Reading side-chain substitutions in a nanobody against an eL8/eL30/eS12/Gadd45 domain protein

The target is a Selenomonadaceae protein containing a ribosomal protein eL8/eL30/eS12/Gadd45 domain. Its site spans two helical stretches and the neighbouring strands and loop. The binder is a 113-residue nanobody.

Target sequence: MDARMESRIENLLSMAARARRIVSGAFMAEETLRKGRGKYLLLAADAAEETKRKFLDMAERDRVPHVELMTTERLGRCLGKEYRAVAVLIDSGFAERLGAYLHEISTGVD

Starting binder: EVQLVESGGGVVQPGGSLRLSCVASRINIAFSSHAWYRQTPGNQRDWLATIRIIGSPLYADSVKGRFTVSRDNAKNTVYLQMNSLRPEDTALYYCRDNALGYWGQGTLVTVSS

A model of the two together, with the target as the first chain:
Amino acid sequence: MDARMESRIENLLSMAARARRIVSGAFMAEETLRKGRGKYLLLAADAAEETKRKFLDMAERDRVPHVELMTTERLGRCLGKEYRAVAVLIDSGFAERLGAYLHEISTGVD
Amino acid sequence: EVQLVESGGGVVQPGGSLRLSCVASRINIAFSSHAWYRQTPGNQRDWLATIRIIGSPLYADSVKGRFTVSRDNAKNTVYLQMNSLRPEDTALYYCRDNALGYWGQGTLVTVSS
Repeated sequence: MDARMESRIENLLSMAARARRIVSGAFMAEETLRKGRGKYLLLAADAAEETKRKFLDMAERDRVPHVELMTTERLGRCLGKEYRAVAVLIDSGFAERLGAYLHEISTGVD
Repeated sequence: EVQLVESGGGVVQPGGSLRLSCVASRINIAFSSHAWYRQTPGNQRDWLATIRIIGSPLYADSVKGRFTVSRDNAKNTVYLQMNSLRPEDTALYYCRDNALGYWGQGTLVTVSS
């Protein structure tokens, strides 16, 4: 993953946190997904496999888009926390912008 | 626009096998996880299997041991190998790009004697 693109995603997540459009941590993320409020699931790439498998299973069952990227340290920092393994966007606008950035990466656009 | 095109569906007897393909265009499948789902009339799409960027695939309990998901990044294609097929596997099968949330149009699998 390009460091420049990762920084853009981090800035987007920081904006979502300031706007209160993202929840994080295992408890809040699980409750949000269970209630059908999750718009996009983010998992830190270095999160424990058991945690990743749990949240991936939940996202897949409810057809929630998702991505694994960043470290727990970097994801936490974006959200004003020290470490975060999981976060969930609860706003369609932020989720759509994240998808657009990921699409740019996928197409190989410089 | 991003397209996902499933193929390989058809009619097969119980106990038979089929291999589904999902060819992606205008996205590089190497940068996201992909999933297979299926749908029967009157129901939501049920998750079956996920191929991750890194790490072991995930499977729903109903297909574990019978279905195998795989990918060929050079062909931009995701596969679902379905073995030991049962009549309850009859459904429309969809592939999905999990990062963008896009769906294919589906390919029909019918398992009947």

Numbering is sequential along each chain, with no antibody scheme. On the target, the helices cover E49 to R61 and G99 to T107, the loop carries R63 to P65, and the strands supply Y40, H66 and E68. Every structure and binding effect here comes from computation, not experiment. Substitutions are always in the binder, and each mutant is built on and compared with the working design, meaning the best so far.

1. R52→K. The binder's R52, in CDR2, forms salt bridges with target E49 and E68 and rests against L56, close to the positive K52 and R53. The predicted verdict is sharply reduced binding. The mutant has no reliable docked structure. Since lysine keeps the charge, I infer that arginine's reach and broad guanidinium group matter here.

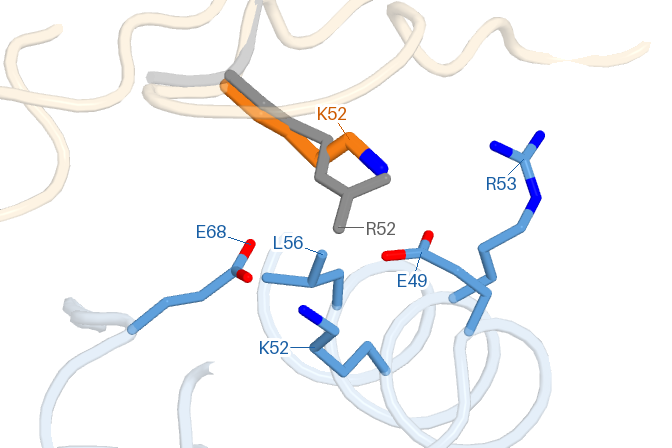
R52→K overlaid on the earlier pose near target E49, L56 and E68, with the old side chain gray, the new one orange and target residues blue. Each close-up shows one of several predicted models, with close polar atoms joined by dashes; the text counts only contacts that most of the models share.

2. L58→A/R96→L. L58 in CDR2 lies against target R53 and L56, while R96 in CDR3 leans on target R63 and hydrogen bonds to its backbone. This form is predicted to grip far less tightly. No dependable pose emerges. Alanine gives up nonpolar surface and leucine cannot make the side-chain hydrogen bond, so either could be responsible.

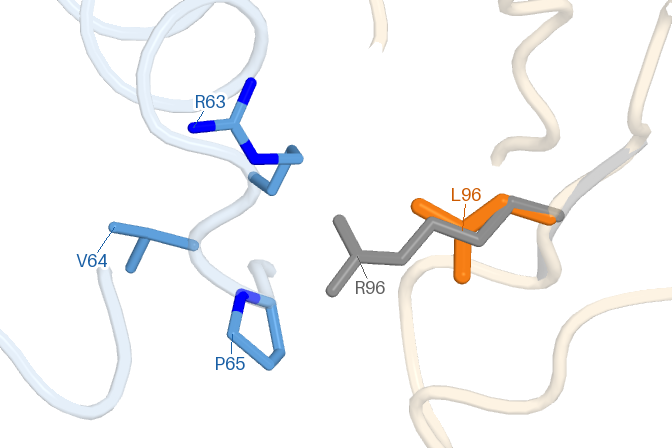
R96→L overlaid on the earlier pose, beside target R63, V64 and P65.

3. L58→I. This changes only the leucine that touches target R53 and L56. My read of the prediction is a loss in affinity. Isoleucine touches the same residues, but binder V2 and F31 lose contact with target H103 and S106. Branching nearer the backbone may alter how the binder sits, though the local contacts don't explain the loss.

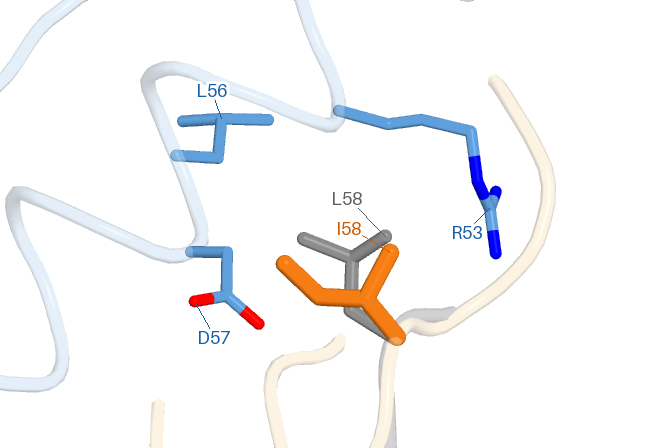
L58→I with target R53, L56 and D57.

4. I54→R/N98→S. I54 in CDR2 has no consistent partner. N98 in CDR3 hydrogen bonds to target E60 and H66, and also pairs backbone to backbone with H66. The modelled complex is tighter, and this becomes the working design. R54 only grazes target A45. S98 gives up the side-chain bond to H66 but keeps the rest, and binder W47 gains contact with target R61. A smaller polar residue may fit this spot better, but the substitutions arrive together, so neither can claim the gain.

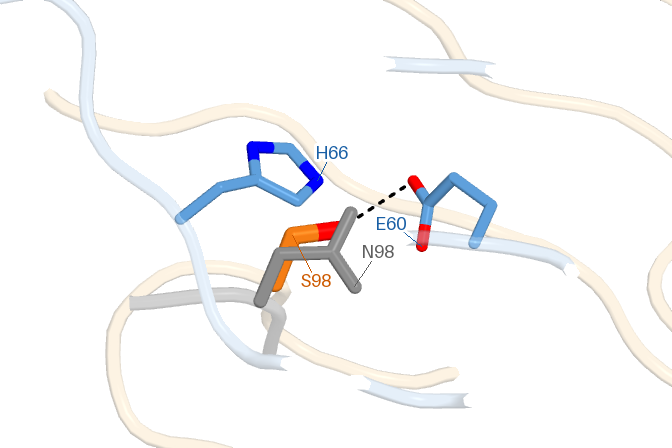
N98→S with target E60 and H66.

5. S98→N/L100→H. S98 bonds to target E60 and the H66 backbone, and L100 in CDR3 rests on target G99, L102 and H103. With these substitutions, the binder is expected to hold much more loosely. Its placement becomes uncertain. Asparagine docked well in the starting design, so I suspect the polar histidine on a largely nonpolar patch, without being able to separate the effects.

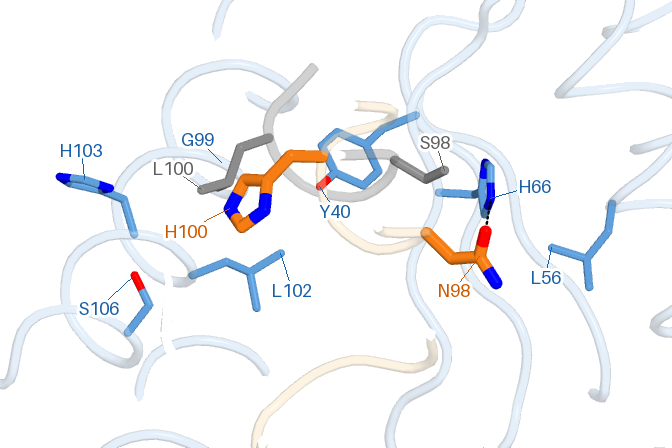
L100→H/S98→N with target residues including H66, G99, L102 and H103.

6. R52→K/Y102→S. In the working design, R52 pairs with target E49 and touches L56, while Y102 in CDR3 just brushes target H103. Predicted affinity goes down steeply. There is no trustworthy pose to inspect. The lysine was very costly alone in mutant 1, so this says little about the serine.

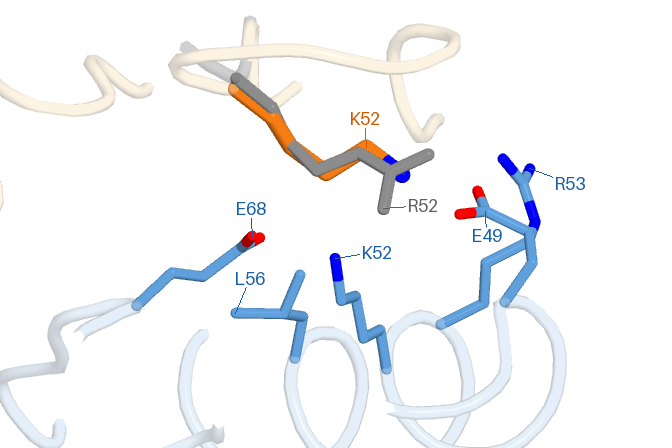
R52→K overlaid on the earlier pose, with target E49, K52, R53, L56 and E68.

7. F31→Y. F31 in CDR1 touched target S106 at the start but now has no steady contact. The computed verdict is improved binding, and Y31 joins R54 and S98 in the working design. Tyrosine settles against target I105. Elsewhere, binder W47 reaches target D57 and binder R52 regains its salt bridge to E68. The hydroxyl has no evident bonding partner, so my guess is that it favors a ring position that covers I105.

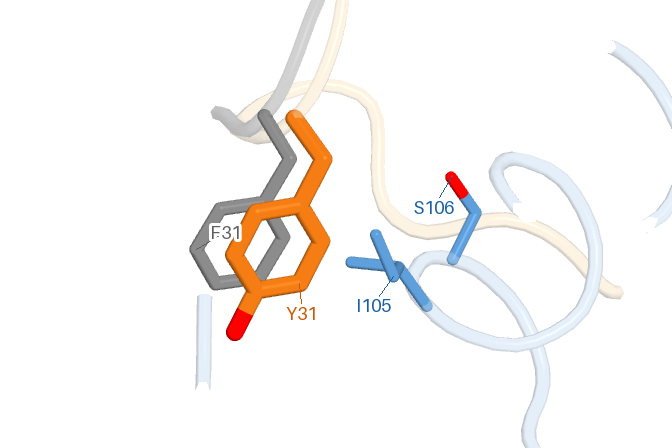
F31→Y beside target I105 and S106.

8. S56→W/L58→D. Binder S56 in CDR2 makes a backbone hydrogen bond to target R53, and L58 lies across target R53, L56 and D57. This form is modelled to grip much less tightly. W56 hardly reaches R53 and loses the bond. D58 forms a salt bridge with R53 but leaves L56 and D57. An exposed ion pair probably cannot repay the lost packing and hydrogen bond, though the bulky tryptophan may share the blame.

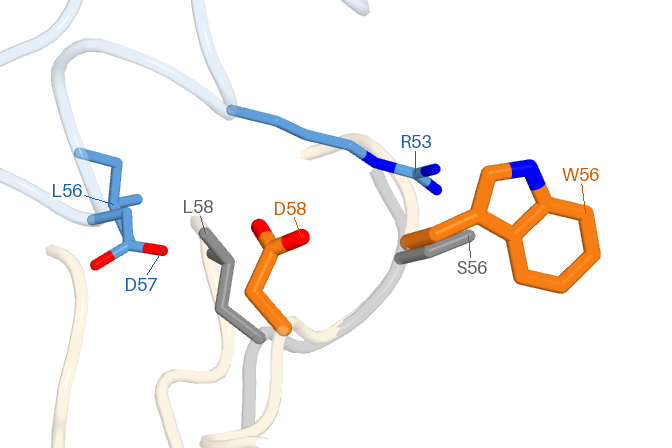
L58→D/S56→W with target R53, L56 and D57.

9. A35→Q/R96→E. Binder A35 sits at the edge of contact with target E60, and R96 bonds to the backbone of target R63. I read the prediction as a large loss in affinity. The mutant does not dock convincingly. Glutamate might seem a natural partner for R63, but it cannot donate a hydrogen bond to a backbone carbonyl. Glutamine may also crowd E60.

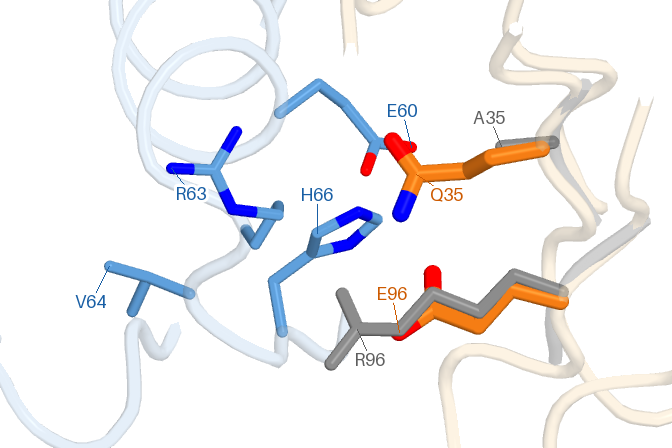
R96→E/A35→Q overlaid on the earlier pose, with target E60, R63, V64 and H66.

10. Y31→W/S33→Y. In CDR1, Y31 rests on target I105 and S33 lightly touches target H66. The complex is predicted to be far weaker. No reliable binding arrangement appears. Both side chains grow, so crowding is plausible, but I can't say at which position.

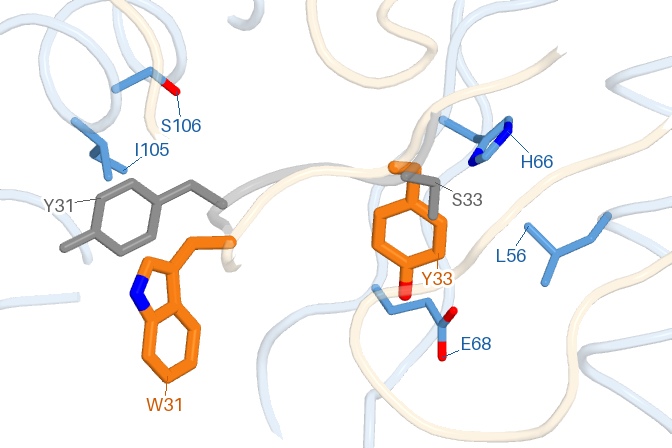
Y31→W/S33→Y overlaid on the earlier pose, with target residues including H66 and I105.

11. R52→V/L100→D. R52 bridges target E49 and E68, and L100 covers target L102 and H103. With this pair in place, the binder is expected to attach far more loosely. The pose shifts, with V52 making no salt bridge and only skimming target L56. D100 hydrogen bonds to H103 but abandons L102, and binder W103 comes away from target R63. The new bond seems a poor trade for the lost charge pairing and nonpolar contact.

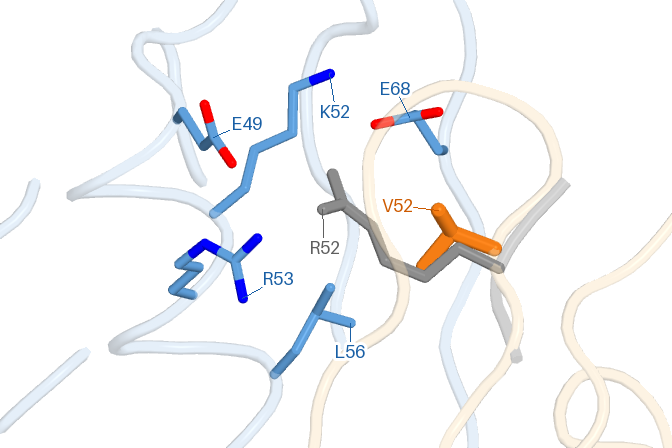
R52→V with target E49, K52, R53, L56 and E68.

12. R54→E. Binder R54 makes only glancing contact with target E68. Computed affinity stays about level, and the working design keeps R54. E54 sits near the like-charged target E49, and binder S56 loses its bond to target R53. Tolerance of a charge reversal suggests that position 54 is peripheral. It also hints that S98 mattered more in mutant 4, without proving it.

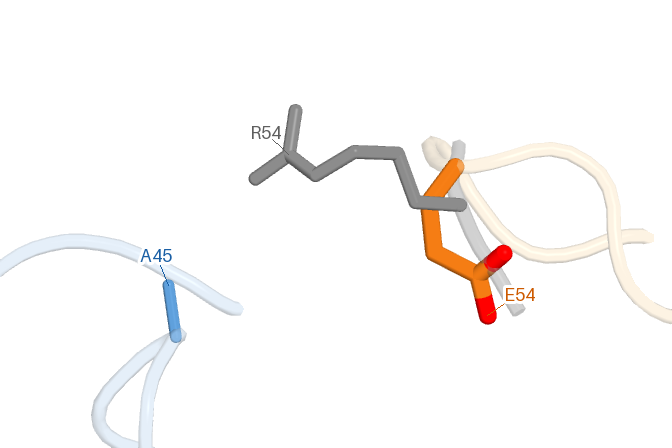
R54→E with target A45.

13. L100→D/Y102→H. L100 touches target L102 and H103, and binder Y102 now lies against H103 and hydrogen bonds to it. The predicted verdict is greatly reduced binding. The docking is too uncertain to read. Both substitutions remove nonpolar surface facing the same helix, a plausible cause that cannot be assigned to either alone.

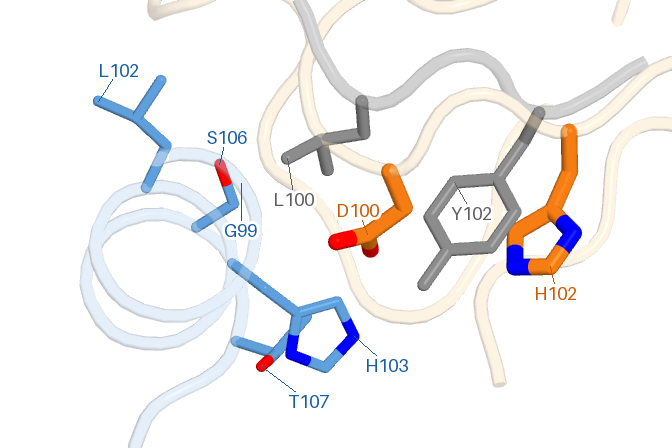
L100→D/Y102→H overlaid on the earlier pose, with target residues including L102 and H103.

14. N28→H. N28 in CDR1 makes a backbone-to-backbone hydrogen bond with target S106. The histidine form is predicted to grip about as tightly, so N28 stays. H28 keeps the same bond. A contact made through the main chain presumably leaves some freedom in the side chain.

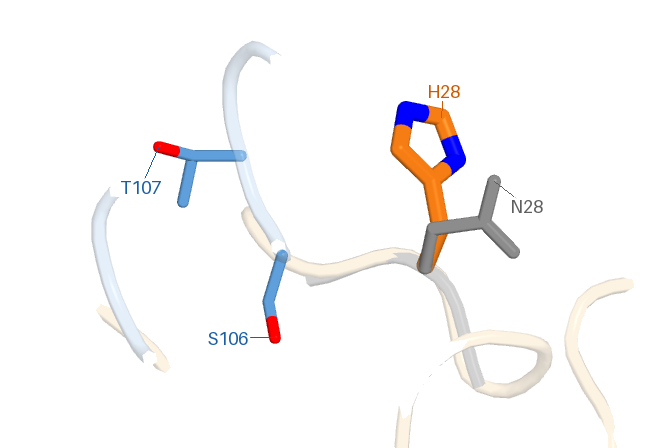
N28→H beside target S106 and T107.

15. L100→F/Y102→G. L100 sits on target L102 and H103, while binder Y102 supplies ring contact and a hydrogen bond to H103. My reading of the model is a loss in affinity. F100 keeps H103 but misses L102, and G102 has no lasting contact. Binder S98 gains a bond to target H66, evidently not enough to compensate. The drop is milder than with the polar replacements at 100, which fits a nonpolar preference, although all of those had companion substitutions too.

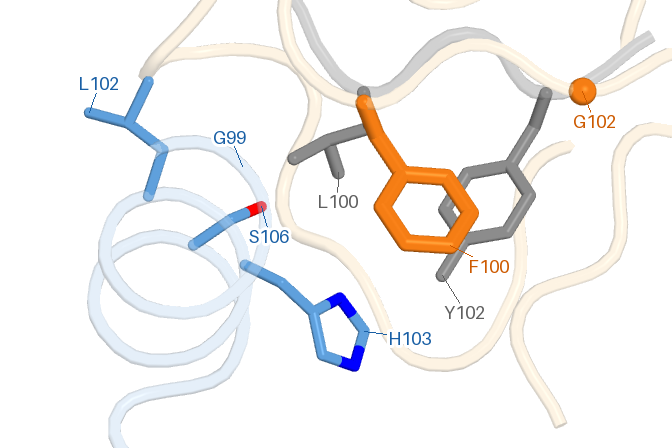
L100→F/Y102→G with target G99, L102, H103 and S106.

16. S98→R. S98 hydrogen bonds to target E60 and lies against H66, pairing with its backbone. The modelled complex is much weaker. No credible pose is found. Arginine could in principle pair with E60, but serine and asparagine both dock here, so I infer that there is room only for a compact side chain.

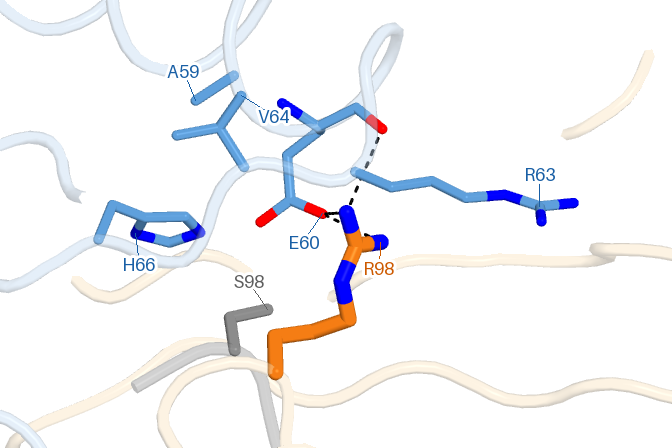
S98→R with target A59, E60, R63, V64 and H66.

17. R52→K/S56→T. Binder R52 spans target E49 and E68, and binder S56 bonds through its backbone to target R53. Once these are swapped, the binder is expected to hold far more loosely. K52 keeps E49 and target L56 but misses E68, while T56 and neighbouring binder P57 both lose their bonds to R53. This fits the idea that lysine cannot span the acidic residues as arginine does, though threonine may add its own cost.

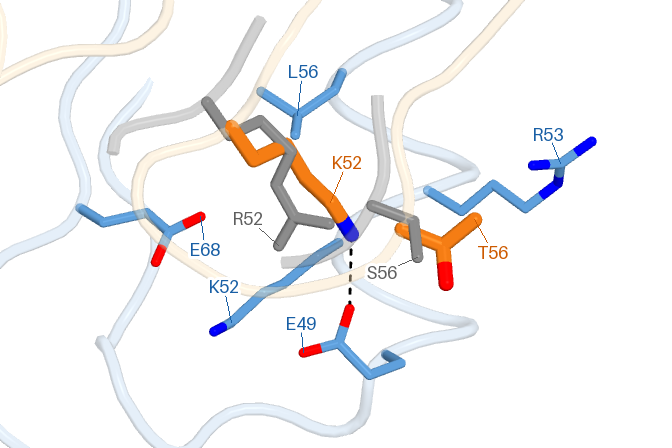
R52→K/S56→T with target E49, K52, R53, L56 and E68.

18. R52→F/S98→N. R52 pairs with target E49 and E68 above L56, and S98 engages target E60 and H66. Predicted affinity falls a long way. The mutant has no well-defined pose. Phenylalanine could cover L56 but offers the glutamates no charge, making it my main suspect, although the return to asparagine may also contribute.

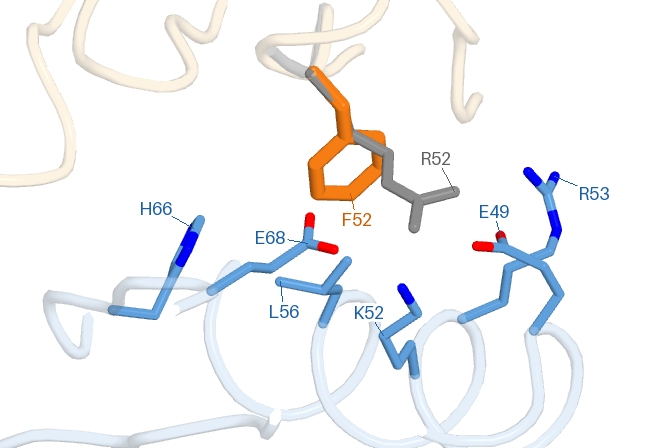
R52→F overlaid on the earlier pose, with target residues including E49, L56 and E68.

The best design overall is mutant 7, carrying F31→Y/I54→R/N98→S. Its interface is modelled with confidence, and its predicted binding is far better than that of the starting binder.

Final binder: EVQLVESGGGVVQPGGSLRLSCVASRINIAYSSHAWYRQTPGNQRDWLATIRIRGSPLYADSVKGRFTVSRDNAKNTVYLQMNSLRPEDTALYYCRDSALGYWGQGTLVTVSS

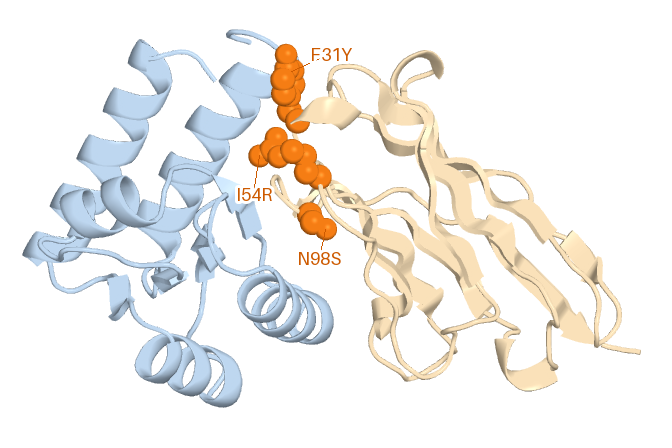
The final complex, with the target pale blue, the binder pale orange and the side chains that differ from the start as orange spheres.

So what does this target want? At its centre, the predictions favor a compact polar residue at binder position 98, serine in the best design, bonding to target E60 and pairing with the H66 backbone. Binder Y37 and T50 also bond to E60, while Q44, R45, R96 and W103 surround target R63, and W47 lies along D57, E60 and R61. Of these supporting residues only R96 is varied, and never alone, so their importance is inferred mainly from the structure.

On the CDR2 side, the predictions favor arginine at binder position 52 to reach target E49 and E68, and leucine at 58 against target R53, L56 and D57. At the other helix, they favor tyrosine at binder position 31 against target I105. Leucine at 100 and tyrosine at 102 also look worth keeping against target L102 and H103, though that evidence comes from paired substitutions. Binder positions 28 and 54 tolerate the histidine and glutamate tried there.

The predictions argue against a long side chain at 98 and against trading nonpolar contact at 58 or 100 for a charge, even when a new salt bridge or hydrogen bond forms. They also warn against assuming that a conservative swap is harmless, since R52→K and L58→I each lower predicted binding on their own.